The target is the helix-turn-helix type 11 domain-containing protein from Fulvivirga.

Target sequence: MKFEQYLKNIERLDQLIRLKNTGCPDSLASRLHLSRSTLYRYLDLMKSMGAPITYDLFRESFIYEYPVNFAMGFHEVYCPEEHPFCLEANTF

Starting nanobody, numbered sequentially along its chain: QVQLVESGGGSVQAGGSLRLSCAASGSISRFNAMAWFRQAPGKGREGVAVITNGISRTDAVKGRFTISQDNAKNTLYLQMNSLKPEDTAMYYCAALELSGGGNSNKVGEPTIYWGQGTQVTVSS

Predicted complex (target, then binder):
Amino acid sequence: MKFEQYLKNIERLDQLIRLKNTGCPDSLASRLHLSRSTLYRYLDLMKSMGAPITYDLFRESFIYEYPVNFAMGFHEVYCPEEHPFCLEANTF
Amino acid sequence: QVQLVESGGGSVQAGGSLRLSCAASGSISRFNAMAWFRQAPGKGREGVAVITNGISRTDAVKGRFTISQDNAKNTLYLQMNSLKPEDTAMYYCAALELSGGGNSNKVGEPTIYWGQGTQVTVSS
Repeated sequence: MKFEQYLKNIERLDQLIRLKNTGCPDSLASRLHLSRSTLYRYLDLMKSMGAPITYDLFRESFIYEYPVNFAMGFHEVYCPEEHPFCLEANTF
Repeated sequence: QVQLVESGGGSVQAGGSLRLSCAASGSISRFNAMAWFRQAPGKGREGVAVITNGISRTDAVKGRFTISQDNAKNTLYLQMNSLKPEDTAMYYCAALELSGGGNSNKVGEPTIYWGQGTQVTVSS
């Protein structure tokens, strides 16, 4: 599996877990086109990286026990010109 | 195999009270959560109350129902007060176990055990 696909799968899992809408393990694996064992390799990797993943009985979903943030990629930075960090981005 | 057996259902007049019990065949301290669900005729199953790691929450019936557990008796309870006809439903006990999650780096596989349910009927 290519590294980009690993990142995409982690991003999809983060979104579903954050929204508390993964479904049960079998449903989640099917939605992502993963085997159950592969799904748990991703979940365990995310947990080892600090994601506080648990399971919510009422929602039948994996959830985060407390708020966390996961951000991947290169994103456009909104910079008001007076902000010191942004002066370097706006100068030649 | 874990078995959950509900009892305490029955018929009651509106405004009355019932106490539901759910006896587990083994130690309930092994469960990450225990909960009561209900399903009225023609409706989907809904969560009523849950205990997760000793902290109780109620969703559907705020202020009228109280969930509790007795670890020595391996029993979950639902105290139902000020009952209304819309509380008429089949009430189910459920338990969540996360197996294989003893390592801090493992999520654990959820297994949900369900009881067979106990009927609660509230007449006006």

All structures and binding effects described here were computed rather than measured.

## Variant 1

Swapping the binder's Asp59 to Lys in CDR2, with Leu96 to Glu and Glu109 to Ser in CDR3, was predicted to be severely damaging. No reliable complex emerged. Originally, Asp59 lay against target Phe58, Leu96 against Tyr55 and Leu57, and Glu109 against Tyr40 while forming a salt bridge with Arg36. Putting charge on a hydrophobic patch or losing that bridge could each have contributed.

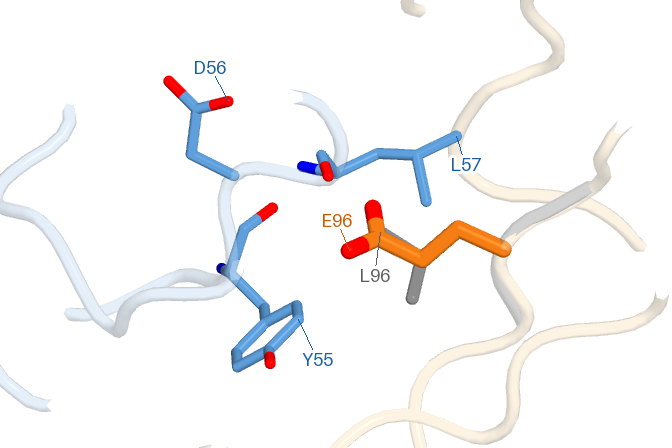
Leu96 to Glu, overlaid on the earlier pose near Tyr55, Asp56 and Leu57, with the old side chain gray, the new one orange and target residues blue. These views use one predicted model apiece and draw its polar contacts as dashes; the text goes by what most predictions agree on, which may be fewer bonds.

## Variant 2

With Ala35 to Val in CDR1, plus Leu96 to Phe and Glu109 to Gln, the nanobody was far less likely to bind, by the model. Its placement became uncertain. Larger side chains may have crowded target Phe58, which Ala35 had touched, or Tyr55 and Leu57, while glutamine lacked the charge to complement Arg36.

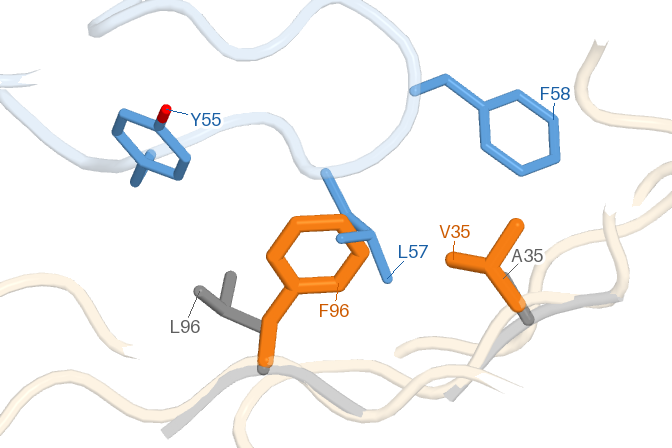
Leu96 to Phe and Ala35 to Val, overlaid on the earlier pose beside target Tyr55, Leu57 and Phe58.

## Variant 3

The CDR3 swaps Leu96 to Phe, Gly108 to Thr and Pro110 to Gly gave a much poorer predicted binder, with no dependable pose. Pro110 had rested on target Pro25 and Tyr55, and Gly108 had grazed Tyr40. Glycine would remove proline's packing surface and rigidity, although the added bulk at 96 or 108 could also have been responsible.

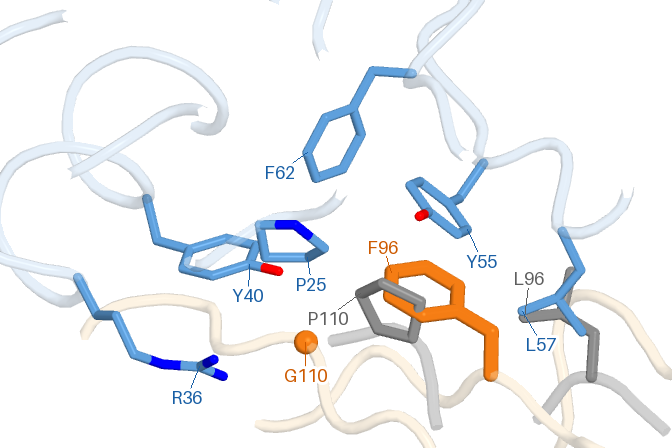
Leu96 to Phe and Pro110 to Gly, with target Pro25, Tyr40, Tyr55 and Leu57.

## Variant 4

Asn105 to Ser, in CDR3, was predicted to be tolerated, without a gain. Asparagine had packed against target Ser48, whereas serine only brushed Asp44, Lys47 and Ser48. Binder Leu96 also lost contact with Leu57, and Ser104 its backbone hydrogen bond to Lys47, at no evident cost. The starting sequence remained the working design.

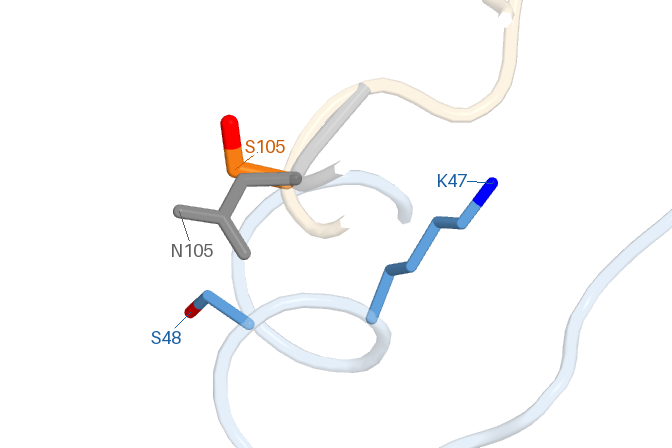
Asn105 to Ser beside target Lys47 and Ser48.

## Variant 5

Asn105 to Ala likewise left predicted binding about level. Alanine lightly touched target Asp44 and Lys47. The Leu96 contact with Leu57 again lapsed, and a backbone hydrogen bond to Lys47 shifted from binder Ser104 to Asn103. The amide at 105 therefore appeared dispensable.

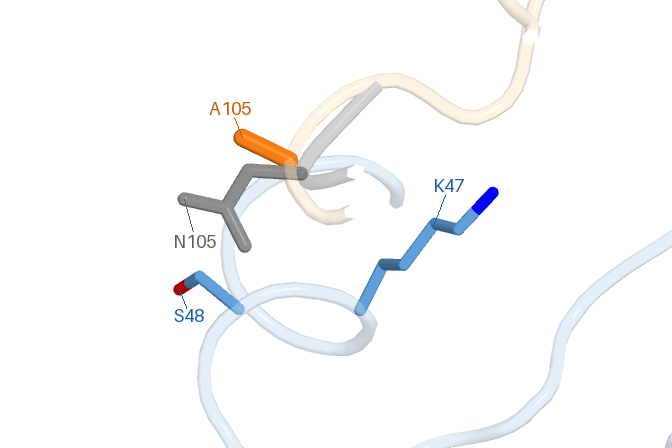
Asn105 to Ala near target Lys47 and Ser48.

## Variant 6

Val50 to Ile, in CDR2, made no appreciable difference to predicted binding. Both side chains lay against target Phe58, suggesting that this aromatic ring accommodated an extra methylene without rewarding it. Valine was retained.

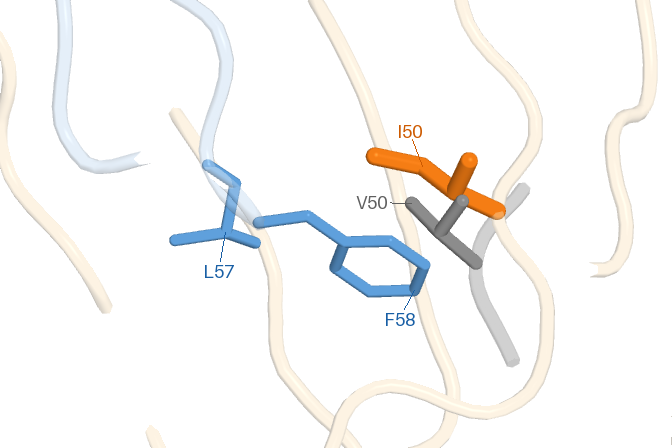
Val50 to Ile next to target Leu57 and Phe58.

## Variant 7

Together, Lys106 to Trp, Val107 to Glu and Gly108 to Glu in CDR3 were predicted to diminish binding sharply. The model found no convincing arrangement. Lys106 had formed a salt bridge with target Asp44, and Val107 had nestled among Leu43, Lys47, Ile53 and Phe62. The swaps removed that positive charge and brought carboxylates toward a largely nonpolar pocket beside an acid, plausibly an unfavorable combination.

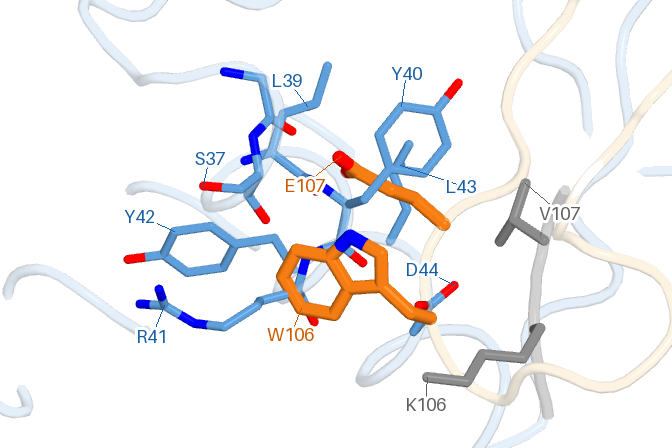
Val107 to Glu and Lys106 to Trp, overlaid on the earlier pose near target Arg36, Tyr40, Leu43 and Asp44.

## Variant 8

Lys106 to Arg was predicted to boost binding, and this variant became the working design. Arginine kept the backbone hydrogen bond to target Lys47 but, in this structure, packed against Asp44 in place of the salt bridge. Binder Ala33 gained contact with Leu57, and Val107 with Tyr40. The broader, still positive side chain may have seated the loop better.

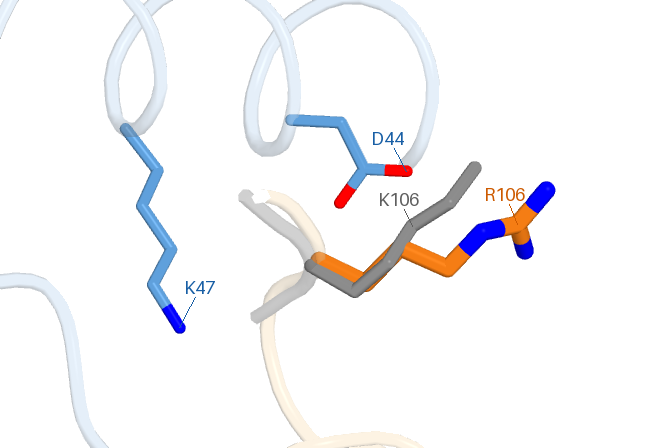
Lys106 to Arg with target Asp44 and Lys47.

## Variant 9

Val107 to Ile produced a poorer predicted binder than the working design. Isoleucine preserved the backbone hydrogen bond to target Asp44 and the packing against Leu43, Lys47 and Ile53, but lost Tyr40 and Phe62. A larger residue reaching less of the pocket suggested a tight steric fit.

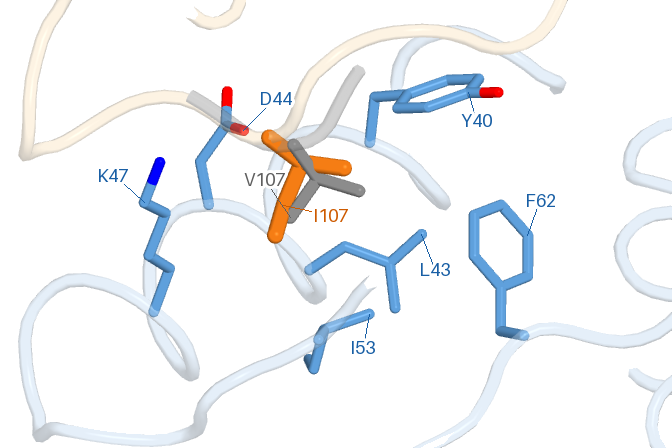
Val107 to Ile among target Tyr40, Leu43, Asp44, Lys47, Ile53 and Phe62.

## Variant 10

Val107 to Leu was predicted to be highly damaging, and no trustworthy pose remained. Leucine is as large as isoleucine but branches farther from the backbone. The target pocket around Leu43 and Ile53 thus seemed to select for valine's compact, beta-branched shape as well as its hydrophobicity.

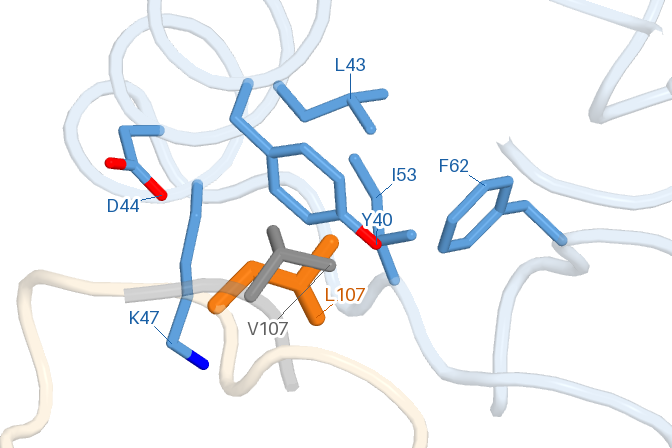
Val107 to Leu, with target Tyr40, Leu43, Asp44, Lys47, Ile53 and Phe62.

## Variant 11

Leu96 to Ala made the nanobody much less likely to bind, by the model. Alanine still touched target Leu57 but no longer reached Tyr55. Elsewhere, binder Ala35 lost Leu57, Val107 lost Tyr40, and framework Arg45 lost its salt bridge to Glu60. New hydrogen bonds, from binder Asn32 to Thr54 and the Tyr55 backbone and from Asn53 to Glu65, did not compensate. Leucine's bulk probably helped position the whole interface.

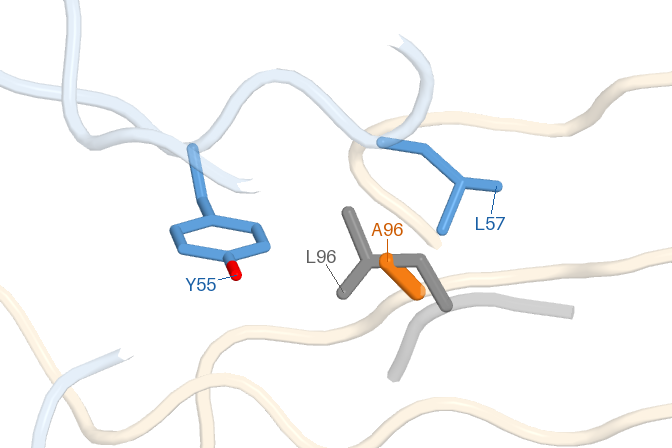
Leu96 to Ala beside target Tyr55 and Leu57.

## Variant 12

Predicted binding diminished with Arg106 to Asp. The backbone hydrogen bond to target Lys47 survived, but the new carboxylate sat close to Asp44, and binder Val107 lost its packing on Tyr40. Repulsion between the acids was a likely cause, consistent with lysine and arginine both suiting this position.

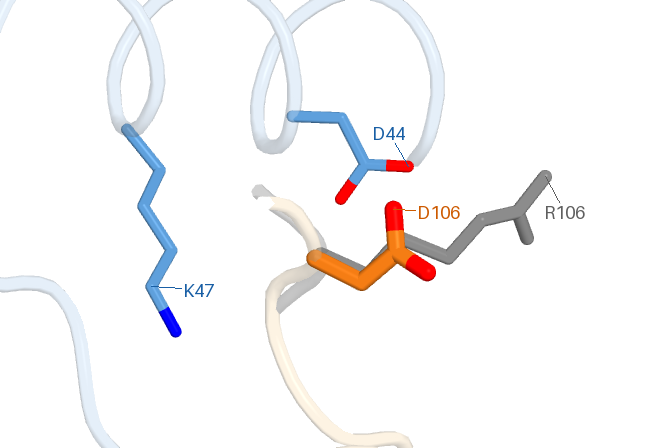
Arg106 to Asp near target Asp44 and Lys47.

## Variant 13

Combining Asn103 to Ser, Asn105 to Ser and Gly108 to Ala in CDR3 was predicted to be advantageous, and all were carried into the working design. Ser103 made a backbone hydrogen bond to target Lys47, which asparagine had only grazed. Position 105 stayed in light contact with Asp44, Lys47 and Ser48, as did 108 with Tyr40 and Phe62, while binder Val107 lost Phe62. The new bond or a stiffer loop may have helped, but no single swap could be credited.

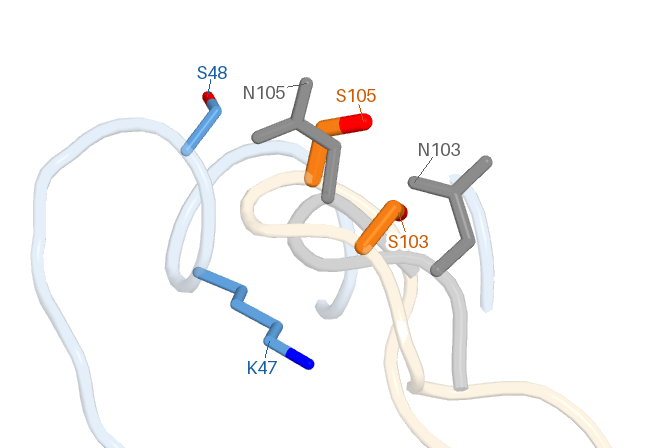
Asn105 to Ser and Asn103 to Ser beside target Lys47 and Ser48.

## Variant 14

Ala108 to Pro was predicted to be tolerated, with no net benefit. Proline packed against target Thr54 and made a backbone hydrogen bond to Tyr40, and binder Val107 regained Phe62. The contacts did not explain why these additions brought no improvement, and alanine was kept.

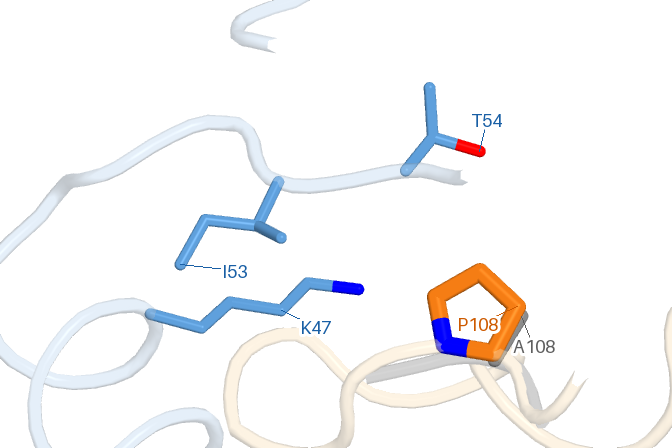
Ala108 to Pro with target Lys47, Ile53 and Thr54.

## Variant 15

A far poorer predicted binder resulted from Gly101 to Tyr, Ser104 to Ala and Ser105 to Pro in CDR3. Pro105 packed against target Ser48, but Tyr101 and Ala104 made no persistent contact, and the backbone hydrogen bonds from binder positions 101 and 103 to Lys47 disappeared. Replacing glycine and introducing proline both restrict the backbone, which may have reshaped the loop.

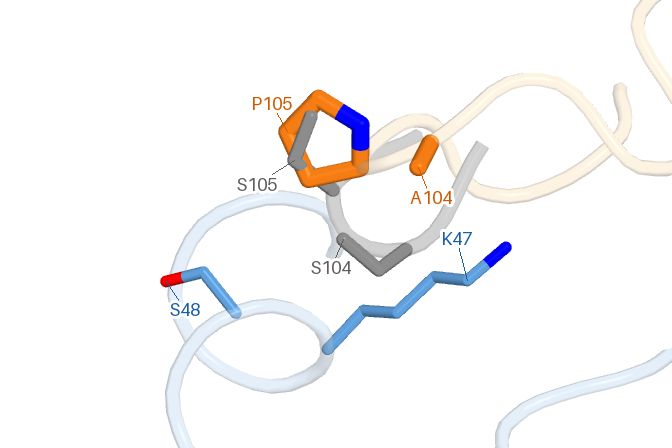
Ser105 to Pro and Ser104 to Ala near target Lys47 and Ser48.

## Variant 16

Arg57 to Leu and Asp59 to Gly in CDR2, with Ser105 to Leu, were predicted to diminish binding. Binder Arg57 and Asp59 had both packed against target Phe58, whereas the leucine at 57 made no lasting contact and Gly59 only skimmed the ring. Leu105 remained as peripheral as serine. Uncovering Phe58 may have outweighed any relief of repulsion between binder Arg57 and target Arg59.

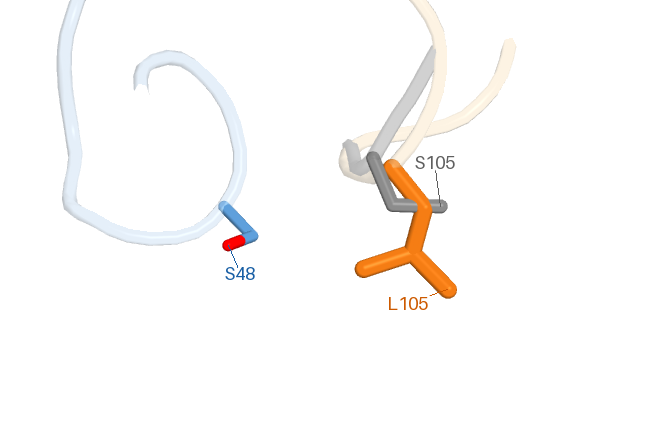
Ser105 to Leu beside target Ser48.

## Final design and target preferences

Variant 13 was the best design overall, carrying Asn103 to Ser, Asn105 to Ser, Lys106 to Arg and Gly108 to Ala. It was a far better predicted binder than the start, with a confidently modelled interface in which Arg106 formed a salt bridge to target Asp44.

Final sequence: QVQLVESGGGSVQAGGSLRLSCAASGSISRFNAMAWFRQAPGKGREGVAVITNGISRTDAVKGRFTISQDNAKNTLYLQMNSLKPEDTAMYYCAALELSGGGSSSRVAEPTIYWGQGTQVTVSS

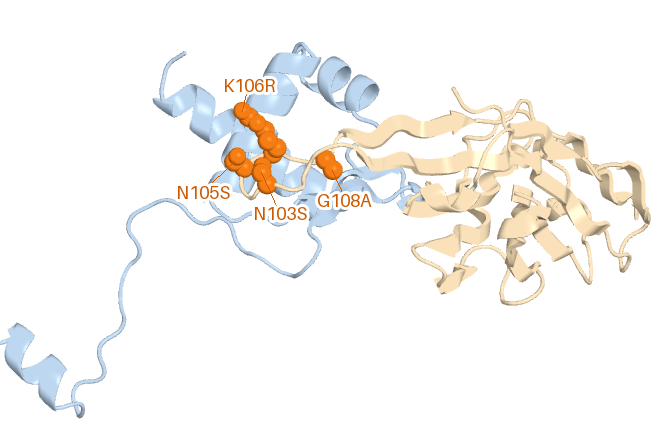
The final complex, with the target pale blue, the binder pale orange and side chains differing from the start as orange spheres.

The predictions favored a closely fitted CDR3: valine at 107 against target Tyr40, Leu43, Lys47 and Ile53, leucine at 96 over Tyr55 and Leu57, and a positive residue, preferably arginine, at 106 beside Asp44. Small residues at 101 and 103 accompanied backbone hydrogen bonding to Lys47, while 105 accepted Asn, Ser or Ala, and 108 accepted Ala or Pro.

They also supported keeping binder Glu109 paired with Arg36, Pro110 against Pro25 and Tyr55, and Arg57 and Asp59 over Phe58, although these were changed only in combinations. Phe58 accepted either valine or isoleucine at binder position 50. The changes most clearly disfavored were enlarging Val107, trimming Leu96 and placing an acid at 106.